# Fitting a nanobody to a BFD-like [2Fe-2S] binding domain

A helical surface that mixes polar and nonpolar side chains poses an awkward problem for a binder. Covering its nonpolar patches is favorable, but doing so can strip water from neighboring polar groups, which then need new hydrogen-bond partners. Our target, a BFD-like [2Fe-2S] binding domain-containing protein from Gammaproteobacteria, offers such a surface.

The target sequence, possibly one domain of the protein: MKPDCHTAMIQLIQQARDAFPFGVPEAELCGGKCIGCPKKLLELVDTELCDWETRLEHGEVPKLGDISRLGKLCRNVHRGLKRNGVV

The starting nanobody: QVQLVESGGGVVQPGRSLRLSCAASGFVDLIMKEGWYRQAPGKQRELVARINVLFGSTNYADSVKGRFTISRDNSKNTMYLQMNSLKPEDTAVYYCAATLYSNYDREPSHWGQGTQVTVSS

A model of the two together, with the target as the first chain:
Amino acid sequence: MKPDCHTAMIQLIQQARDAFPFGVPEAELCGGKCIGCPKKLLELVDTELCDWETRLEHGEVPKLGDISRLGKLCRNVHRGLKRNGVV
Amino acid sequence: QVQLVESGGGVVQPGRSLRLSCAASGFVDLIMKEGWYRQAPGKQRELVARINVLFGSTNYADSVKGRFTISRDNSKNTMYLQMNSLKPEDTAVYYCAATLYSNYDREPSHWGQGTQVTVSS
């Protein structure tokens, strides 16, 4: 059974919060050998997650397109972080 | 209801390898992450490795980093633990565990029955 858009967004946020190392200092992320900007990628995702958490708290109902866009952002960032061994 | 079944345990010599499997069934869409835990006789159960189901991010206990690799085949709902360079201190019952989206403390709520791994000469 597929969840409604509200539940789907909550679950996506939970998965992203579990998967990404938010709050870990940059020096610890890659042992000081990061390629690119993994901290900036984490900040980008964190900003979007916080925005959606606030919007959900205020009763906004996400659309399917909102879930798709956040999901795509998270997958793209995860790919970038994986190249650095961060995830 | 979620059910977890481990397999692949056995008796091996130090330095050898084993691969454990954990098949998940039932309401598997409720699973947020899975992990391998182990318990040696007289010791507390400890985390070995953990994997996020959607993104595949992993975490390892320091004692197994570089020797063990966790992975998941989401099409089969099956998690694996590749254990290389096994040592006698890896001897334990190994359990797979699942954490559901409803588990706010992020701790596992569903456990398999365990599979014995014994590393001895």

All structures and outcomes here are predicted by a model, and none is measured. Each design adds one binder mutation to the running best and is compared with it. Numbering is sequential along each chain and follows no antibody scheme.

## p.Phe55Tyr

What does an added hydroxyl do to the binder's Phe55? In the starting design, this CDR2 ring rests against the target's Gln15, Ala16, Ala19, Cys74, Arg75 and His78.

The tyrosine design ranks lower, and the model cannot place it with confidence. The hydroxyl may be crowded or lack a partner here.

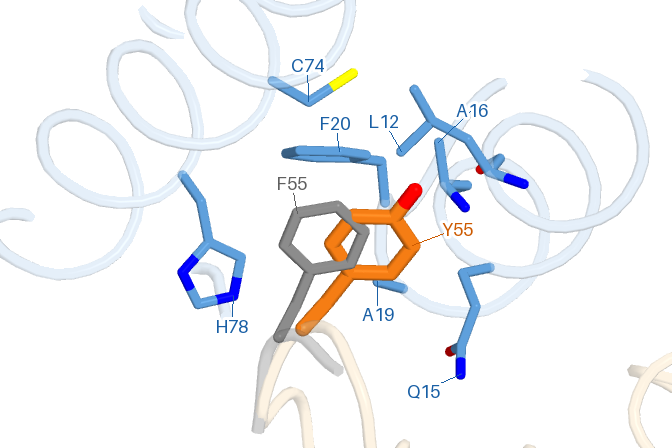
The p.Phe55Tyr variant laid onto the earlier pose, with the old side chain gray, the new one orange, and target residues including Ala19, Cys74 and His78 blue. Throughout, dashed lines are the polar contacts of just the one model drawn; the description keeps to bonds found in a majority of the models.

## p.Tyr101Glu

How does glutamate compare with tyrosine in CDR3? The binder's Tyr101 lies against the target's Gln11, Gln14 and Gln15, with a hydrogen bond to Gln15 and a backbone hydrogen bond to Gln14.

The mutation is expected to hurt. No reliable pose emerges, perhaps because a carboxylate cannot replace the ring's broad packing surface.

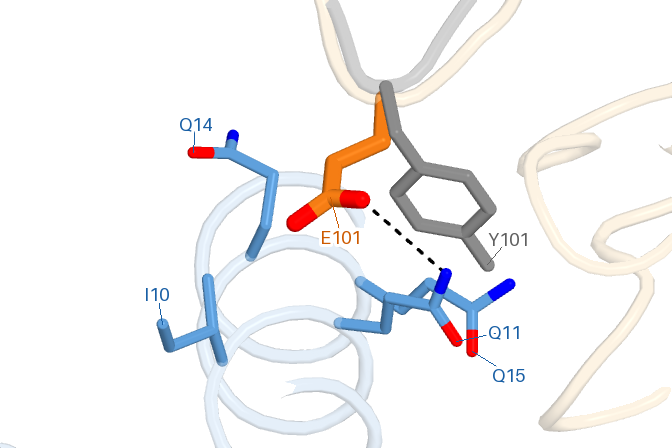
The p.Tyr101Glu mutation beside the target's Ile10, Gln11, Gln14 and Gln15.

## p.Leu54Arg

What if the binder's Leu54, a CDR2 residue touching the target's Gln15, becomes arginine?

By the model, this design is less likely to bind. Its placement is uncertain, but a long, charged side chain may suit the spot less than a compact, nonpolar one.

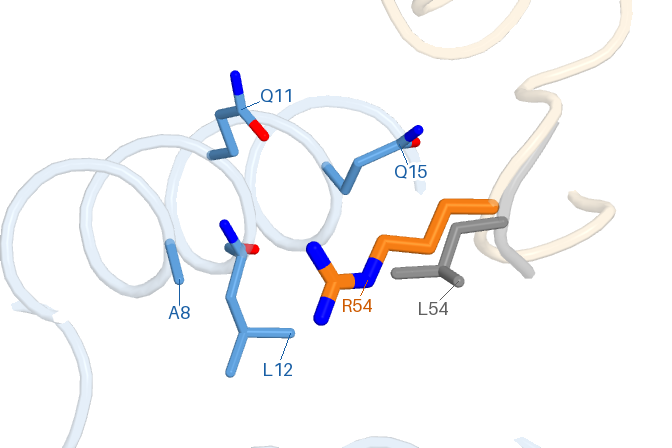
The p.Leu54Arg variant on the earlier pose, with the target's Ala8, Gln11, Leu12 and Gln15.

## p.Leu54Phe

And what if the same leucine, next to the target's Gln15, becomes phenylalanine?

This design comes out behind in the prediction, with no dependable pose. Being hydrophobic is apparently not enough, so shape may matter too. The starting design remains the running best.

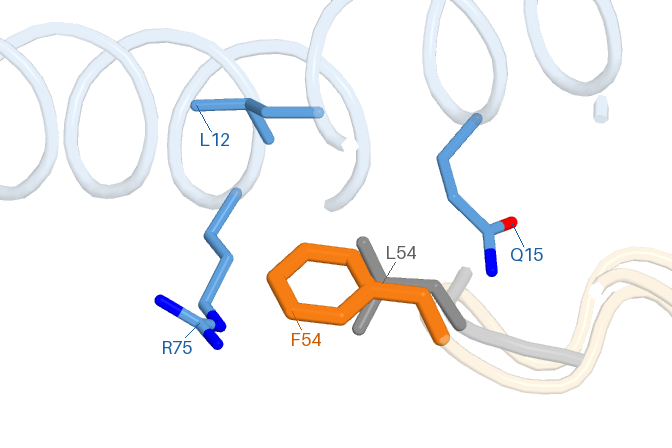
The p.Leu54Phe mutation near the target's Leu12, Gln15 and Arg75.

## p.Arg106Gly

What happens when glycine replaces the binder's Arg106, a CDR3 residue with no lasting contact with the target?

The design ranks far higher and becomes the running best. Gly106 makes no lasting contact either, but the nanobody shifts. In its CDR1, Phe27 now meets the target's Pro3 and Leu64, and Asp29 hydrogen-bonds to the target's Ser68. The binder's Met32 leaves the target's Gln14 and Asp18 and loses its backbone hydrogen bond to Gln15.

The effect seems indirect. Removing a bulky charge or freeing the backbone may let the loops settle differently.

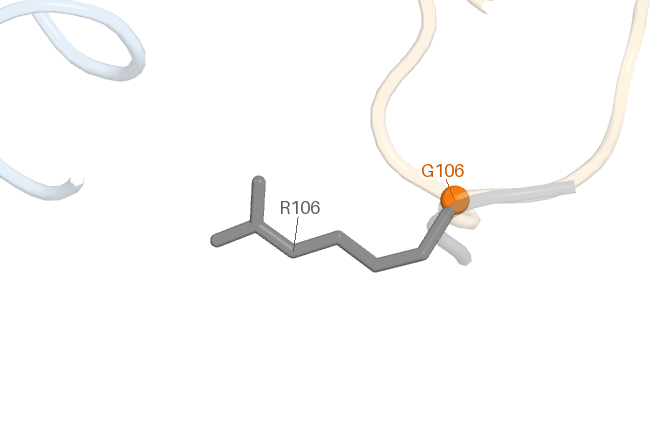
The p.Arg106Gly site, with the old binder laid onto the new pose and no target residue near enough to draw.

## p.Phe27Trp

How does tryptophan fare in place of the binder's Phe27, which now sits against the target's Pro3 and Leu64?

It is expected to help, and p.Phe27Trp is carried forward. Trp27 lies along the target's Met1, Lys2 and Pro3, without the Leu64 contact in this prediction, while the binder's Tyr101 stops packing against the target's Gln15. The larger indole ring probably covers more of the target's N-terminal loop.

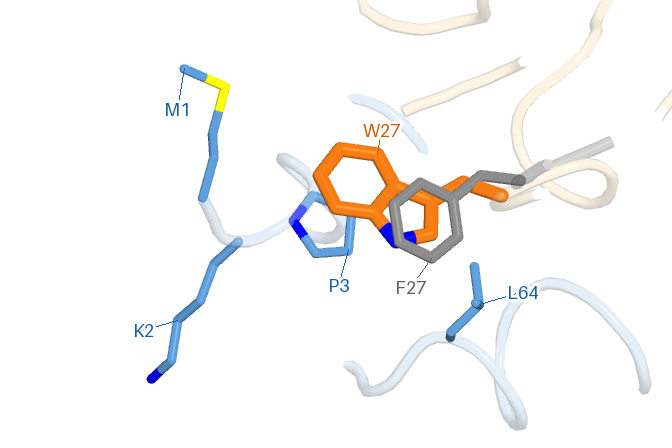
The p.Phe27Trp mutation with the target's Met1, Lys2, Pro3 and Leu64.

## p.Ser102Gly

What does glycine do at the binder's Ser102, a CDR3 residue that only grazes the target's Asp4 and Thr7?

The design ranks lower. The binder's Gly102 and Asn103 gain backbone hydrogen bonds to the target's Gln11. At the target's Gln15, the binder regains packing from Tyr101 but loses a hydrogen bond from Asn52. These exchanges do not clearly explain the result, though a looser loop may cost more to order.

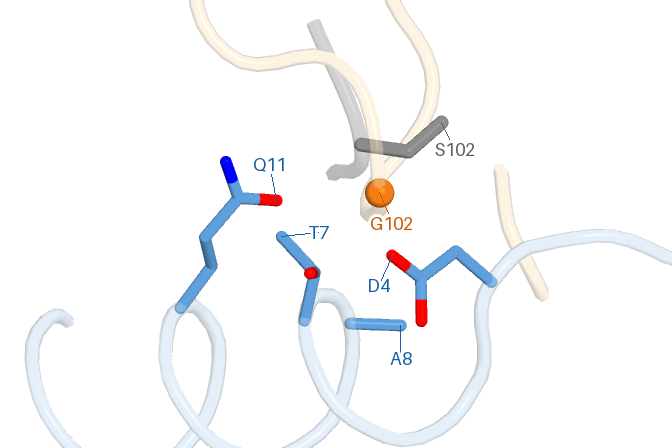
The p.Ser102Gly mutation near the target's Asp4, Thr7, Ala8 and Gln11.

## p.Met32Leu

The binder's Met32, in CDR1, leans on the target's Gln15. What changes with leucine?

This design is expected to be a much stronger binder and takes over as the running best. Leu32 touches the same glutamine, which loses its hydrogen bond with the binder's Asn52. The contacts do not account for so large a gain. Leucine has fewer rotatable bonds and may hold CDR1 more steadily.

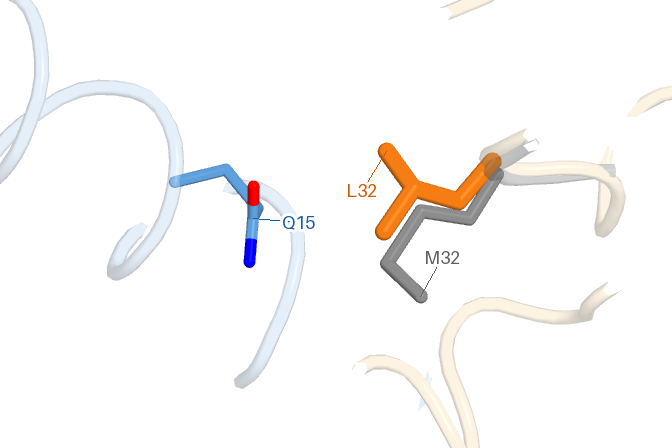
The p.Met32Leu mutation beside the target's Gln15.

## p.Tyr101Asn

What comes of putting asparagine at the binder's Tyr101, whose ring now covers the target's Ala8, Gln11 and Leu12?

The design falls far behind in the prediction, and the model finds no convincing pose. Together with the glutamate result, this suggests that a smaller polar group cannot stand in for the ring against this helix.

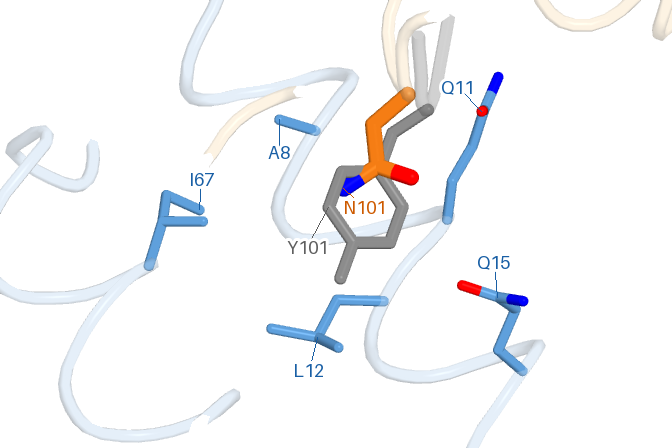
The p.Tyr101Asn mutation with the target's Ala8, Gln11, Leu12, Gln15 and Ile67.

## p.Trp27Arg

In the running best, the binder's Trp27 contacts the target's Met1, Lys2, Pro3 and Leu64. How does arginine behave there?

The model finds this design far less likely to bind. The nanobody adopts a different pose, in which Arg27 merely brushes the target's Met1. Arginine is long, but it probably lacks the broad nonpolar face that suits this patch.

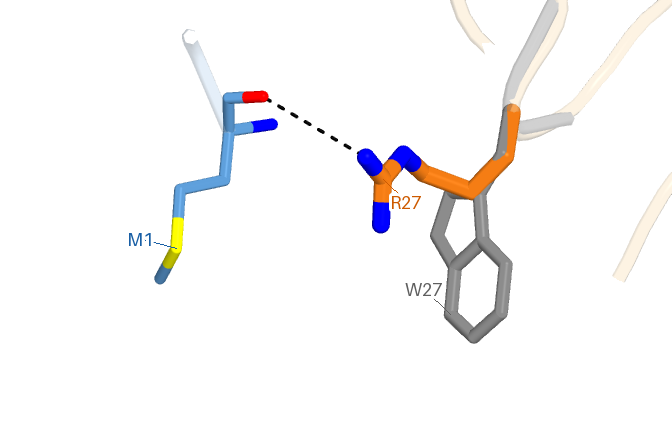
The p.Trp27Arg site and the target's Met1, with the old binder laid onto the new pose.

## p.Trp27Ala

What if alanine replaces the ring that spans the target's N-terminal loop and Leu64?

The design ranks far lower. Ala27 has no stable contact with the target, and the pose shifts. The binder's Asp29 and Leu30 lose their packing, the former on the target's Ser68 and the latter on its Pro3 and Leu64. In exchange, the binder's Leu32 and Asn52 gain backbone-involving hydrogen bonds with the target's Gln15, and the binder's Lys33 forms a salt bridge with the target's Asp18.

These polar gains apparently fail to compensate. Tryptophan may anchor its CDR1 neighbors as well as itself.

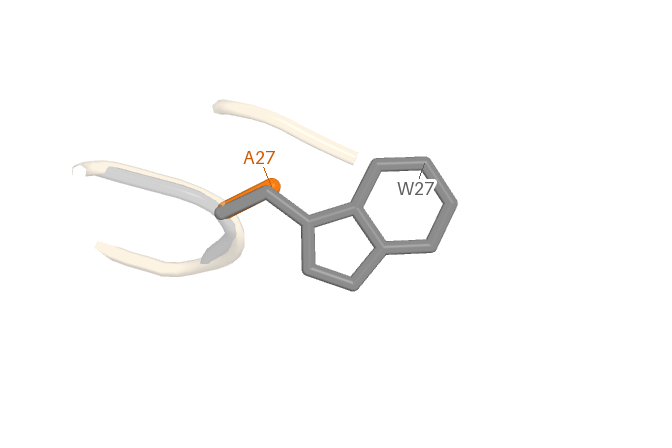
The p.Trp27Ala site, with the old binder laid onto the new pose and no target residue within drawing range.

## p.Phe55Tyr on the current running best

How does tyrosine fare now that the binder's Phe55 sits among the target's Gln15, Ala19, Phe20, Cys74 and His78?

The mutation is expected to hurt badly, and no trustworthy pose results. Losing in both backgrounds suggests that this largely nonpolar niche tolerates the hydroxyl poorly.

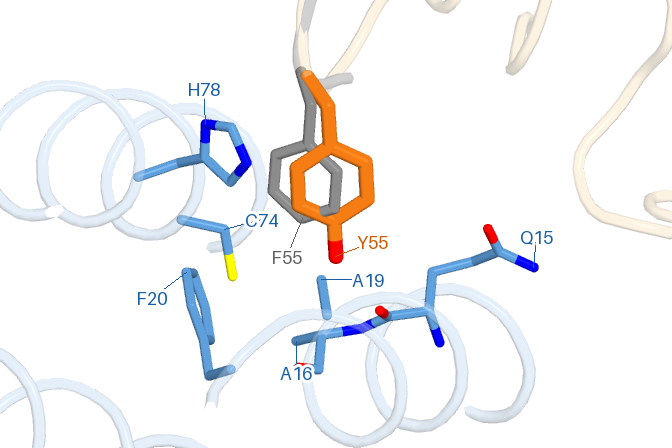
The p.Phe55Tyr variant on the earlier pose, with target residues including Ala19, Phe20, Cys74 and His78.

## p.Leu30Val

What is the effect of shortening the binder's Leu30 to valine? This CDR1 leucine touches the target's Pro3 and Leu64.

The prediction is for a weaker binder. Val30 keeps the Pro3 contact but loses Leu64, probably because it cannot reach as far.

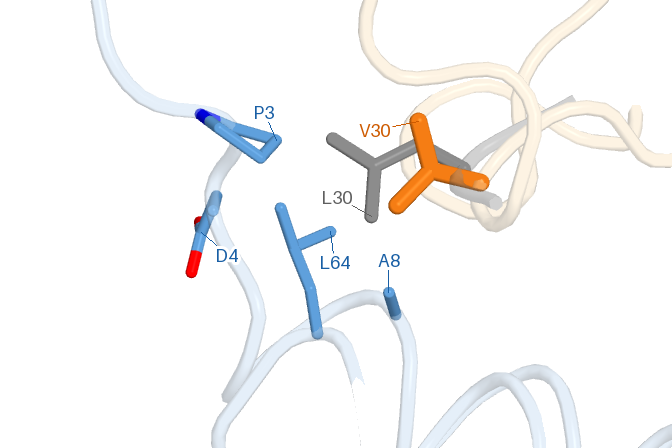
The p.Leu30Val mutation near the target's Pro3, Asp4, Ala8 and Leu64.

## p.Trp27Met

How does methionine compare with the binder's Trp27 against the target's Met1, Lys2, Pro3 and Leu64?

It comes out behind in the prediction. Met27 retains Pro3 and Leu64 but gives up Met1 and Lys2. The setback is smaller than with arginine or alanine, which fits a nonpolar chain doing part of the ring's job.

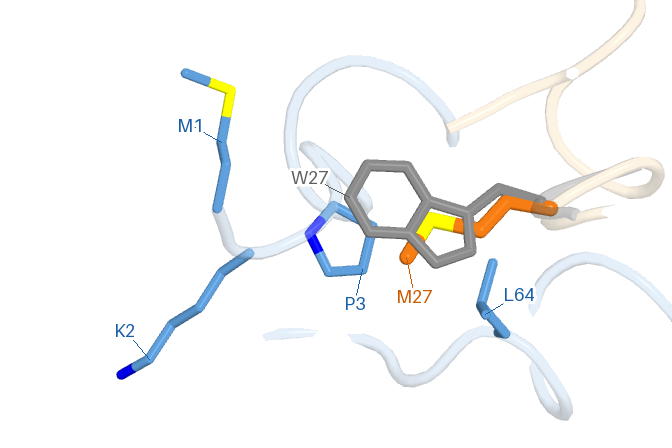
The p.Trp27Met mutation with the target's Met1, Lys2, Pro3 and Leu64.

## p.Trp27Asp

What about aspartate at the binder's Trp27, whose target contacts include the positively charged Lys2 along with Met1, Pro3 and Leu64?

By the model, binding becomes far less likely. Asp27 makes only glancing contact with Leu64, and no salt bridge to Lys2 appears. A short, strongly hydrated side chain seems unable to cover this patch.

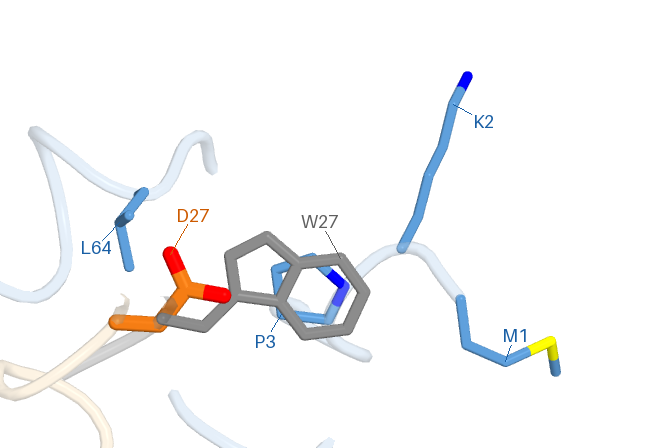
The p.Trp27Asp mutation with the target's Met1, Lys2, Pro3 and Leu64.

## p.Leu54Ile

The binder's Leu54 now rests on the target's Leu12 and Gly71. What does its isomer, isoleucine, do?

The design ranks far lower. Ile54 keeps Gly71 but trades Leu12 for the target's Cys74 and Arg75, while the binder's Phe55 picks up the target's Ala16. Branching nearer the backbone may steer the side chain away from Leu12. As with arginine and phenylalanine, departing from leucine's shape appears costly.

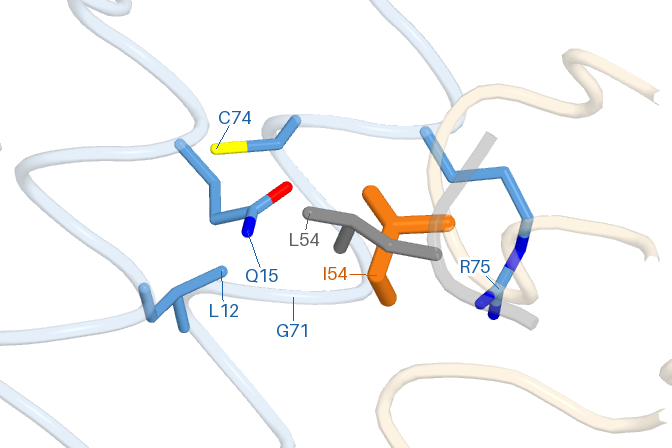
The p.Leu54Ile mutation among the target's Leu12, Gln15, Gly71, Cys74 and Arg75.

## p.Tyr104Glu

What happens when glutamate replaces the binder's Tyr104, a CDR3 ring lying against the target's Gln11?

The design ranks about the same, so the running best keeps its tyrosine. Glu104 has no persistent target contact, while the binder's Ser102 gains one with the target's Thr7. Either the ring contributes little or the new contact offsets its loss.

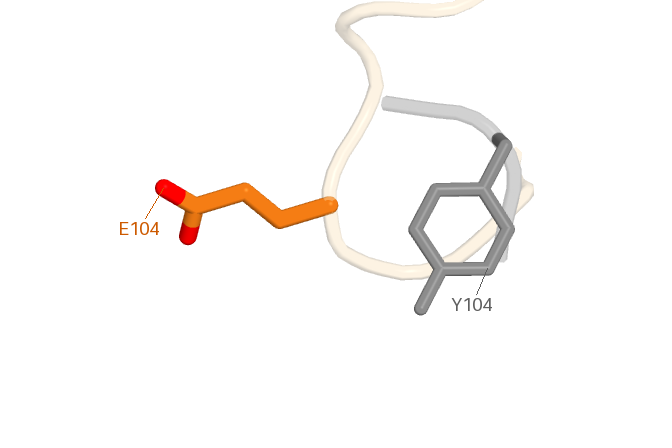
The p.Tyr104Glu site, with the old binder laid onto the new pose and no target residue close enough to show.

## p.Phe27Trp, p.Met32Leu and p.Arg106Gly together

The best design overall carries these three mutations. It ranks far higher than the start, and the model is confident in its interface.

Its sequence: QVQLVESGGGVVQPGRSLRLSCAASGWVDLILKEGWYRQAPGKQRELVARINVLFGSTNYADSVKGRFTISRDNSKNTMYLQMNSLKPEDTAVYYCAATLYSNYDGEPSHWGQGTQVTVSS

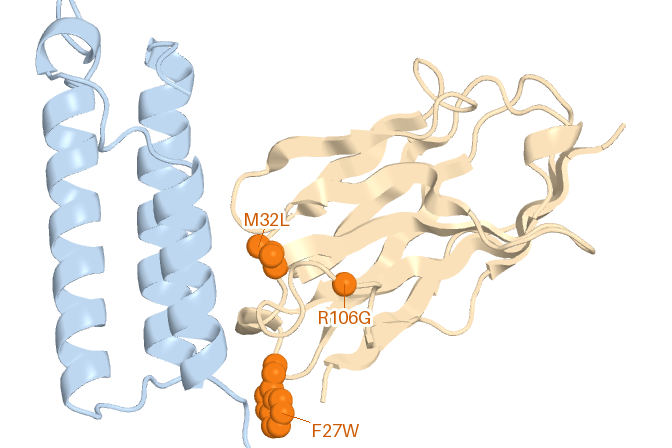
The whole final complex, with the target pale blue, the binder pale orange, and side chains that differ from the start as orange spheres.

## What this target wants from a binder

The predictions favor an interface built mostly on well-fitted aromatic and aliphatic side chains. In the binder's CDR1, they favor tryptophan at position 27, covering the target's N-terminal loop and Leu64, and leucine at 30, long enough to reach both Pro3 and Leu64. Alongside them, the binder's Asp29 meets the target's Ser68, and leucine is preferred to methionine at binder position 32, against the target's Gln15.

In CDR2, the model prefers leucine at 54, against the target's Leu12 and Gly71, and phenylalanine at 55, among the target's Ala19, Phe20, Cys74 and His78. In CDR3, it favors the Tyr101 ring over the target's Ala8, Gln11 and Leu12. Binder position 104 tolerates glutamate, and glycine is preferred to arginine at 106 despite making no steady contact.

The predictions argue against small or charged residues at binder position 27, a shorter chain at 30, altered shape at 54, a hydroxyl at 55, smaller polar residues at 101 and glycine at 102. They also caution against trading the CDR1 packing for extra hydrogen bonds or a salt bridge.